The starting design is a 69-residue minibinder that cannot be placed with confidence anywhere on its target, an exonuclease domain-containing protein. Every structure and binding outcome described here comes from computed prediction, not measurement.

Target sequence: MLPILLDIEASGFGRGSYPIEVGLARADGSTCAFLIQPLEEWTHWDPKAELLHGISRGRLHREGHPVIEVARWLNDELASAGIAYSDSWGYDNTWLSLLFHHAGMLPRFRLEALRRLLDESQLERWGAMKETIIRERGIQRHRAGEDARLLQLTYQRTRDAAGLA

Starting binder sequence: MTPEQREYIREGAASFIRQSRKYGASDDEIRDNFRWHLLNLRPPLGLDFSEDSPDMREAMAILEELLAQ

Predicted starting complex, target first:
Amino acid sequence: MLPILLDIEASGFGRGSYPIEVGLARADGSTCAFLIQPLEEWTHWDPKAELLHGISRGRLHREGHPVIEVARWLNDELASAGIAYSDSWGYDNTWLSLLFHHAGMLPRFRLEALRRLLDESQLERWGAMKETIIRERGIQRHRAGEDARLLQLTYQRTRDAAGLA
Amino acid sequence: MTPEQREYIREGAASFIRQSRKYGASDDEIRDNFRWHLLNLRPPLGLDFSEDSPDMREAMAILEELLAQ
Repeated sequence: MLPILLDIEASGFGRGSYPIEVGLARADGSTCAFLIQPLEEWTHWDPKAELLHGISRGRLHREGHPVIEVARWLNDELASAGIAYSDSWGYDNTWLSLLFHHAGMLPRFRLEALRRLLDESQLERWGAMKETIIRERGIQRHRAGEDARLLQLTYQRTRDAAGLA
Repeated sequence: MTPEQREYIREGAASFIRQSRKYGASDDEIRDNFRWHLLNLRPPLGLDFSEDSPDMREAMAILEELLAQ
């Protein structure tokens, strides 16, 4: 069974940034992601971040889900395992805290650093394997569901290729 | 700070620097944003990131060490 990966795209980073998309790669390798409708007070917007993720504010207002629906969905998905992993714990933890605070809910899971699952062999091969997977699958980067799955696949293939030391 | 707490912060700071530089942030922006993130984090491992706390000061020192690399 694979580790559950969580990834968040945001309006940018720094003061006032907020989550705009959250995605999971589930233990079975399936993915799901939701755009998040910005709250009225969530006014930060970094054009450089938009160039990366390709999501306009207009799209967020049309297609985004209310924060309470997204927070409830995360709890529904993750409460049983109680844990999900992230490549960017510093940013992702803060953005999760904002999401749950504004939803009026407490998370029923914790977010841990993906690096804690990696041995030295996986770390050494990580970058090259990730690039190989991007090329092989034509992954569009900077979308939460696809990035979460990319990380999960990289974990799996570096684990499987490591052999036993 | 315990060795476990230091390693937790070092992993987070390294990730924070990597992602911030990807978006074109300056080192000064990284310092300010990292402090802001720690002030808003629900900290694990018994860490206390209140303004000017010993843990905040040590975390910022770790960030400086990594920025110098």

Each round alters the current lead, meaning the best design so far, and is compared with it. Residues belong to the binder unless identified as the target's.

## Round 1: G12L/Y23I

G12L/Y23I alters two positions in helix 1, neither of which has assignable contacts in the starting design. The predicted verdict is strongly stabilizing for binding, and the variant becomes the current lead. L12 rests against target W89 and G90, while I23 meets target F13. Aliphatic side chains against aromatic rings plausibly give the helix two hydrophobic anchors, though the gain cannot be divided between them.

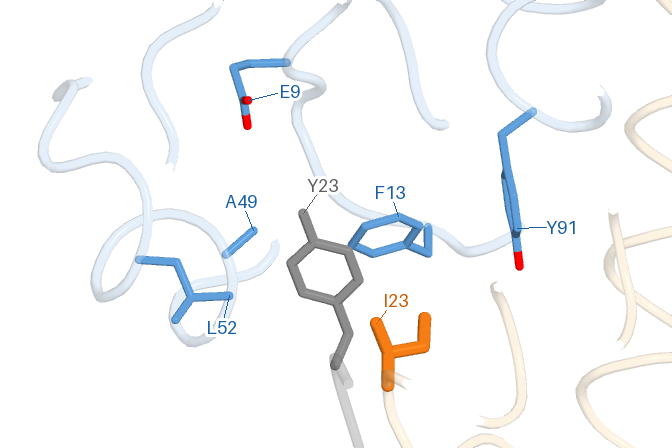
Y23I is shown with the old side chain in gray, the new one in orange, and target residues including F13 and Y91 in blue. Throughout, dashed lines are the polar contacts of just the one model drawn; the text goes by what most predictions agree on, which may be fewer bonds.

## Round 2: L12K/L41K

L12K/L41K replaces the leucine touching target W89 and G90 and a loop leucine touching target N93. The likely effect, as modelled, is much weaker binding, so the current lead stays. The variant has no reliable placement on the target. Partly burying a charged lysine is costly, which may be the problem at either site or both.

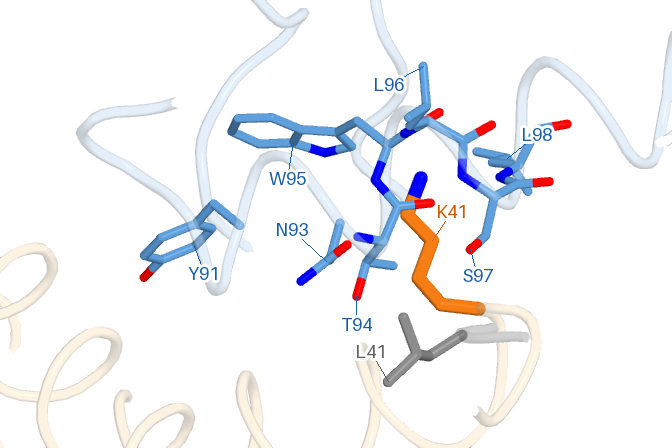
L41K, overlaid on the earlier design's pose, is shown near target N93, T94 and S97.

## Round 3: I23K

I23K exchanges the helix 1 isoleucine beside target F13 for lysine. There is reason to expect that this makes binding weaker, and I23 is retained. K23 still reaches target F13, but a flexible chain with a charged tip is probably a poorer partner for the ring than compact, nonpolar isoleucine.

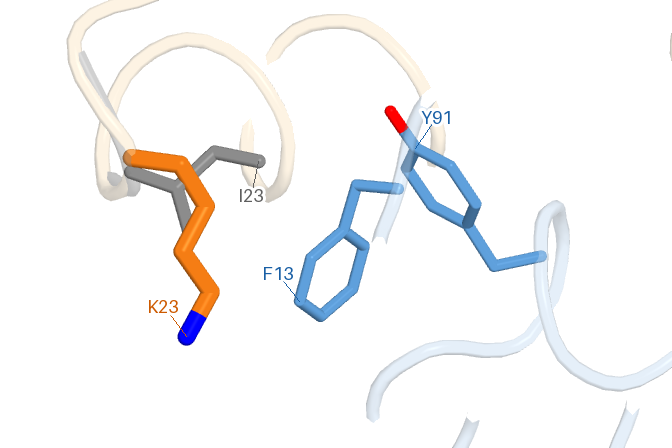
I23K is shown with target F13 and Y91.

## Round 4: W36D/R42Y

W36D/R42Y removes a helix 2 tryptophan lying across target R15, G16 and S17, and a loop arginine that touches target L106 and makes a backbone hydrogen bond to target S97. With these changes in the binder, predicted affinity falls, and neither is kept.

D36 forms a salt bridge with target R15 and a hydrogen bond to the backbone of target G16. Y42 preserves the backbone bond and leans on target H101. Elsewhere Y8, F16 and N33 gain contacts, but H37 loses its backbone bond to target T94 and L41 leaves target N93. Those losses, or the cost of stripping water from aspartate, may outweigh the gains.

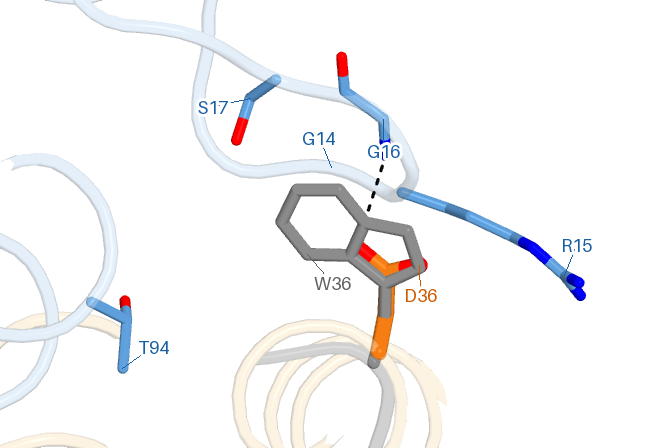
W36D is shown with target G14, R15, G16 and S17.

## Round 5: S15Y

S15Y enlarges a helix 1 serine that hydrogen-bonds to the backbone of target G90. The computed verdict is strongly destabilizing for binding, and S15 stays. No dependable bound arrangement emerges. Serine's short reach suggests that the helix runs close to the target backbone here, leaving little room for a ring.

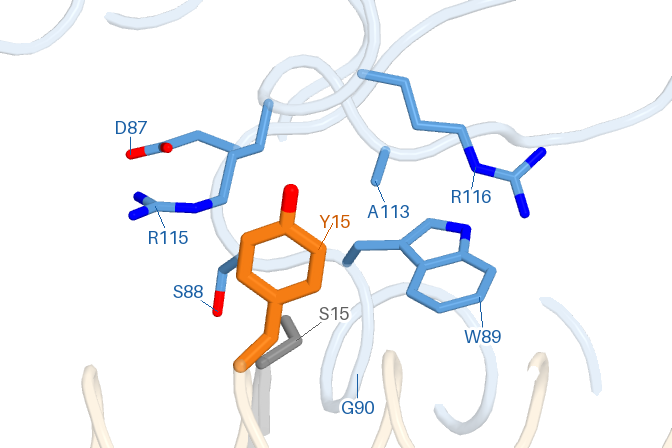
S15Y, overlaid on the earlier design's pose, is shown near target S88, W89, G90 and R115.

## Round 6: N33D/H37F

N33D/H37F alters helix 2, where N33 touches target G14 and H37 nestles among target Y91, T94 and W95, bonding to that threonine through both side chain and backbone. The expected effect is much weaker binding, so the pair is discarded. The variant cannot be positioned confidently. Phenylalanine lacks histidine's polar ring atoms and aspartate adds a charge, so either could upset this patch.

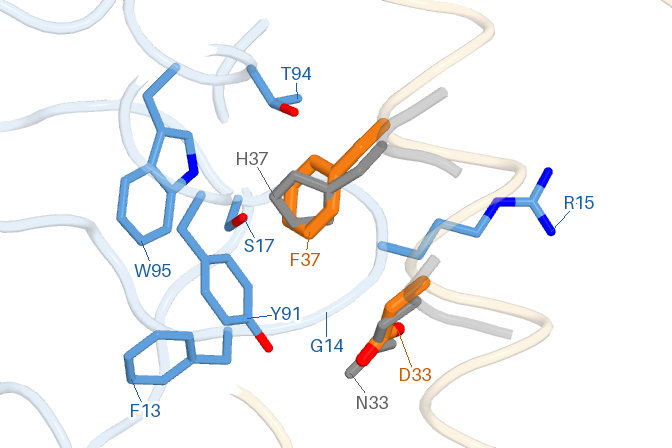
N33D and H37F are shown with target F13, G14, Y91, T94 and W95.

## Round 7: N33E/R42T

N33E/R42T changes the asparagine next to target G14 and the loop arginine next to target S97 and L106. There is reason to expect far weaker binding, and the current lead stands. Its counterpart finds no trustworthy position on the target. As in round 6, an acid at position 33 may sit badly near target backbone carbonyls, although neither round isolates that change.

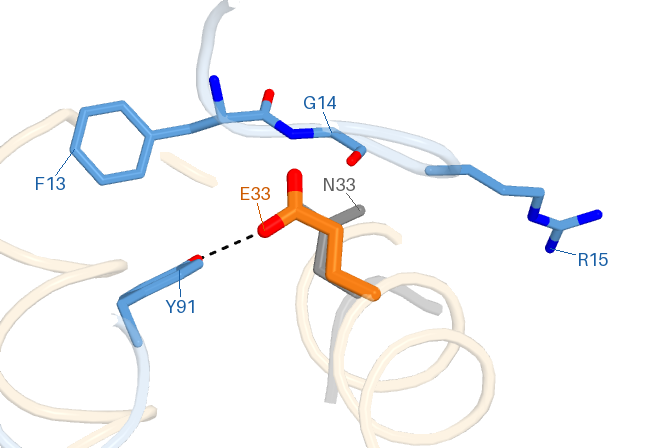
N33E is shown with target F13, G14, R15 and Y91.

## Round 8: L12I/I23Y

L12I/I23Y swaps the leucine on target W89 and G90 for its isomer and restores the original tyrosine beside target F13. When both enter the binder, predicted affinity falls sharply, and neither is carried forward.

I12 touches target W89 but no longer target G90, while Y23 still meets target F13. F16 gains contact with target G90 and Q19 bonds to target S88, but H37 loses its backbone bond to target T94. Side-chain shape appears to matter at one or both changed sites.

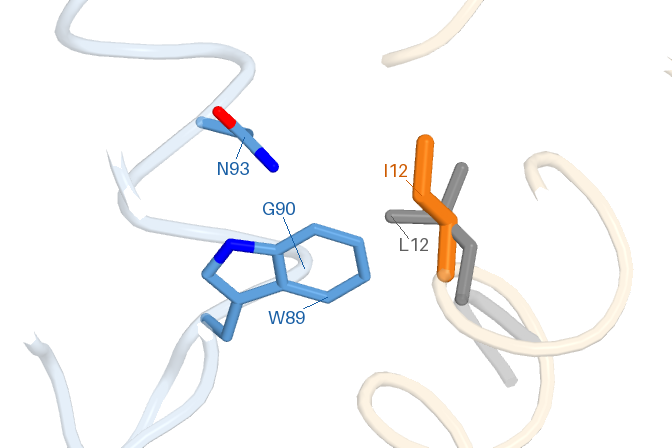
L12I is shown with target W89, G90 and N93.

## Round 9: Q19E/H37F

Q19E/H37F changes a helix 1 glutamine resting on target S88 and Y91, together with the histidine among target Y91, T94 and W95. The pair is predicted to be strongly destabilizing for binding and is dropped.

E19 keeps its neighbours and adds a hydrogen bond to target S88. F37 loses target W95 and the hydrogen bonds to target T94. Elsewhere Y8 bonds to target N93 and W36 leaves target S17. Both variants containing H37F fare badly, suggesting that histidine's polar contacts matter, though each also introduces an acid.

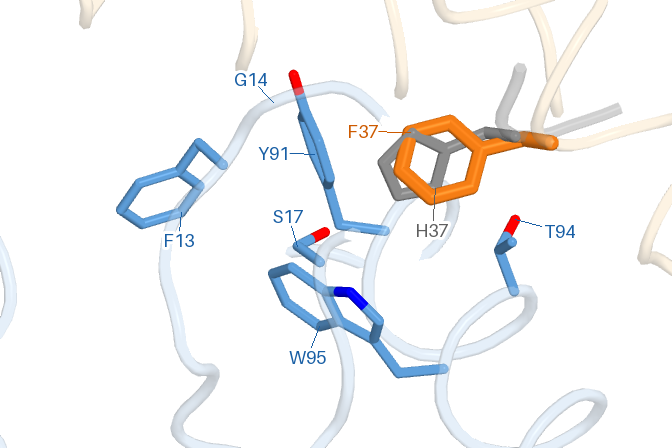
H37F is shown with target S17, Y91, T94 and W95.

## Round 10: L12F/R18E

L12F/R18E enlarges the leucine on target W89 and G90 and reverses the charge of a helix 1 arginine lying against the similarly charged target R115. The likely effect is weaker predicted binding, so the current lead is unchanged.

F12 retains both neighbours and Q19 gains a bond to target S88, but E18 makes no lasting contact. Charge reversal thus yields no salt bridge. The cost may come from losing the arginine's contact or from a poorer fit of phenylalanine.

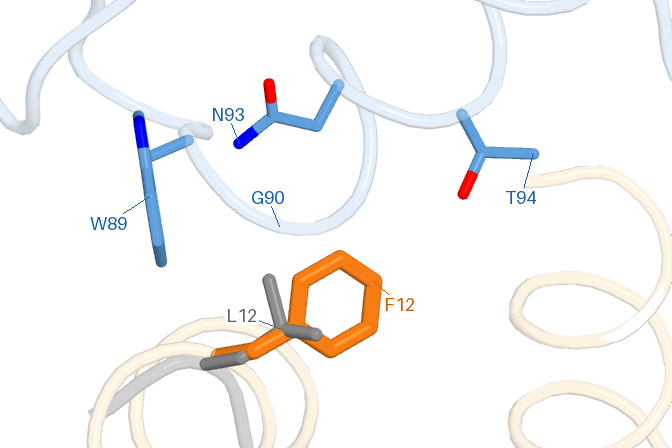
L12F is shown with target W89, G90, N93 and T94.

## Round 11: W36S

W36S shrinks the helix 2 residue that covers target R15, G16 and S17. There is reason to expect that this makes binding stronger, and the variant becomes the current lead.

S36 touches only target R15. F16 now reaches target G90 and T94, and N33 hydrogen-bonds to target Y91, although H37 gives up its backbone bond to target T94. Removing the bulky indole may let both helices settle more favorably.

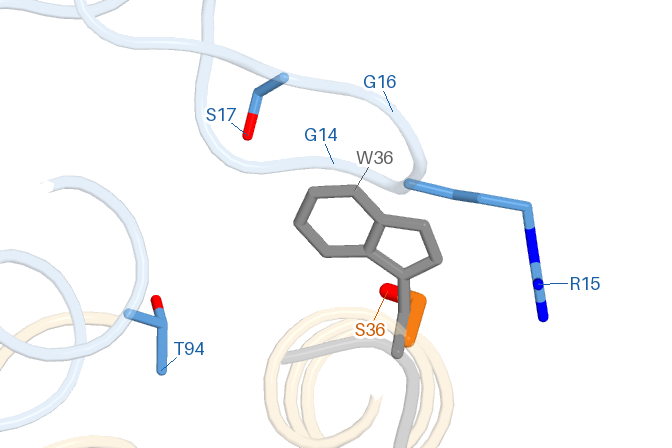
W36S is shown with target R15, G16, S17 and T94.

## Round 12: D32Y/S36D

D32Y/S36D moves an acid one turn along helix 2, where D32 forms a salt bridge with target R15 and S36 touches the same arginine. With this pair in place, computed affinity falls steeply, and D32 and S36 are retained.

Y32 has no stable partner, while D36 takes over the salt bridge and bonds to the backbone of target G16. N33 trades its bonds to target F13 and Y91 for contacts with target G14 and R15, and F16 leaves target T94. The relocated bridge may pull helix 2 out of register.

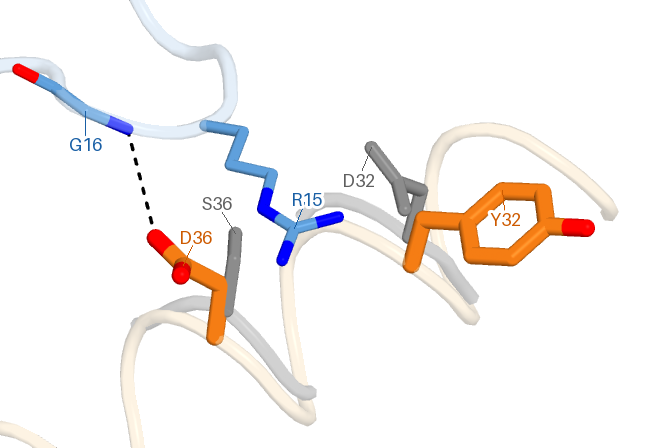
D32Y and S36D are shown with target R15 and G16.

## Round 13: Q19H

Q19H replaces the glutamine that now lies against target F13, S88 and Y91. The modelled verdict is destabilizing for binding, and Q19 stays. H19 keeps the same neighbours, while Y8 and R42 gain bonds to target N93 and H101, respectively. However, N33 loses its bond to the backbone of target F13, and L41 leaves target N93. The rigid ring may shift the binder at the expense of these contacts.

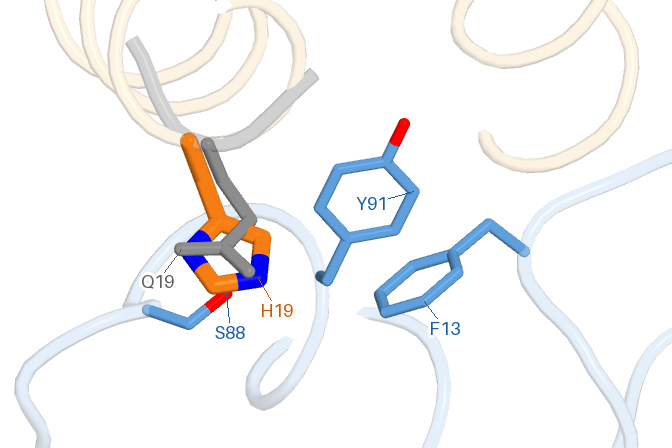
Q19H is shown with target F13, S88 and Y91.

## Round 14: R42V

R42V shortens the loop residue that touches target L106 and makes a backbone bond to target S97. The expected effect is that binding gets neither appreciably stronger nor weaker, and the current lead keeps R42. V42 preserves the bond but loses target L106, suggesting that the side-chain contact contributes little.

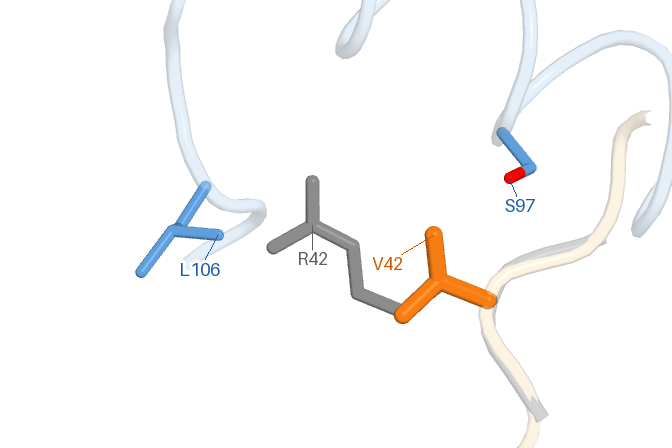
R42V is shown with target S97 and L106.

## Round 15: Q19R/R42P

Q19R/R42P changes the glutamine among target F13, S88 and Y91 and the arginine beside target S97 and L106. There is reason to expect much weaker binding, and neither change is adopted. The binder's placement becomes uncertain. Arginine may be too long or too charged for the aromatic surroundings of position 19, and proline may distort the loop backbone.

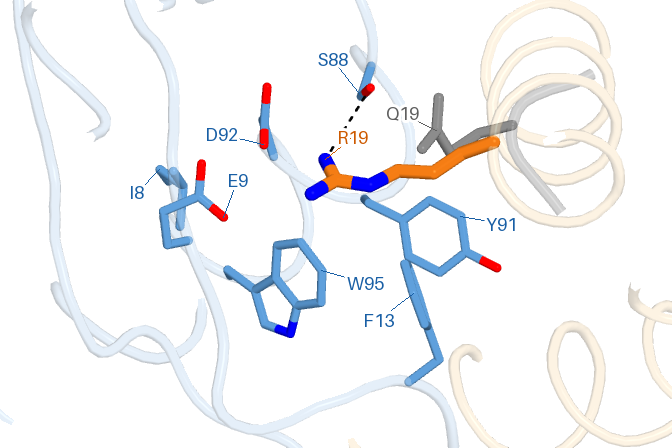
Q19R is shown with target F13, S88, Y91 and D92.

## Round 16: N33L/N40S

N33L/N40S replaces two helix 2 asparagines. N33 hydrogen-bonds to target Y91 and the backbone of target F13, while N40 touches target L98 and makes a backbone bond to target S97. When both are substituted, predicted affinity falls markedly, so the asparagines stay.

L33 merely rests on target G14, and S40 only grazes target S97. H37 loses a bond to target S17, though R42 gains one to target H101. The loss of hydrogen bonds along helix 2 is a plausible cause.

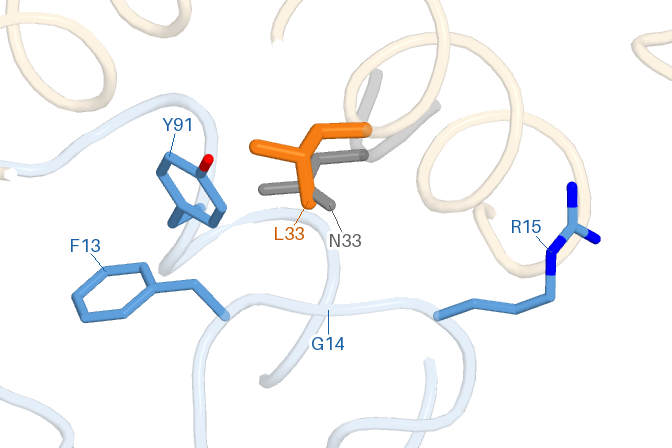
N33L is shown with target F13, G14, R15 and Y91.

## Round 17: F16I

F16I removes a helix 1 ring that spans target G90, Y91 and T94. The predicted verdict is destabilizing for binding, and F16 is kept. I16 no longer reaches target T94. L12, N33 and L41 also lose contacts with target G90, F13 and N93, respectively, despite gains by Y8 and R42. The ring probably fills a space that the shorter, branched chain cannot.

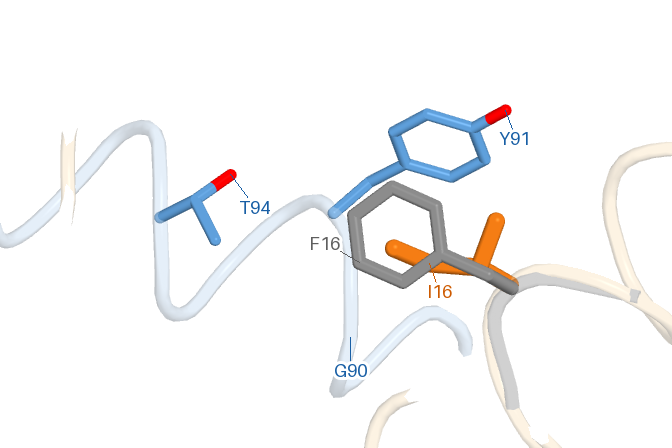
F16I is shown with target G90, Y91 and T94.

## The resulting interface

The best design overall is G12L/Y23I/W36S, which has a confidently modelled interface and is predicted to bind far better than the start.

Final binder sequence: MTPEQREYIRELAASFIRQSRKIGASDDEIRDNFRSHLLNLRPPLGLDFSEDSPDMREAMAILEELLAQ

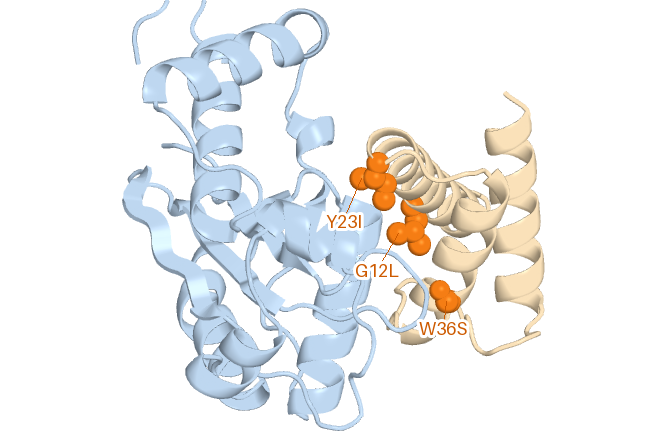
The whole final complex is shown with the target in pale blue, the binder in pale orange, and the side chains from G12L/Y23I/W36S as orange spheres.

On helix 1, the predictions favor a closely fitted hydrophobic face: leucine at 12 against target W89 and G90, phenylalanine at 16 across target G90, Y91 and T94, and isoleucine at 23 against target F13. Among these, they favor a small hydrogen-bonding serine at 15 and glutamine at 19.

On helix 2, they favor polar side chains. N33 bonds to target F13 and Y91, H37 bonds to target F13, S17 and T94, and N40 meets target S97 and L98, although support for each comes from paired changes. Serine is preferred to tryptophan at 36. D32 forms a salt bridge with target R15, as the untested E11 does with target R116. In the loop, L41 lies on target N93 and T94, while position 42 accepts arginine or valine with its backbone bond intact.

The predictions disfavor lysine at 23, tyrosine at 15, isoleucine at 16 and histidine at 19. Paired changes also caution against replacing L12 or H37 and against acids at 33 or 36, even where a new salt bridge forms.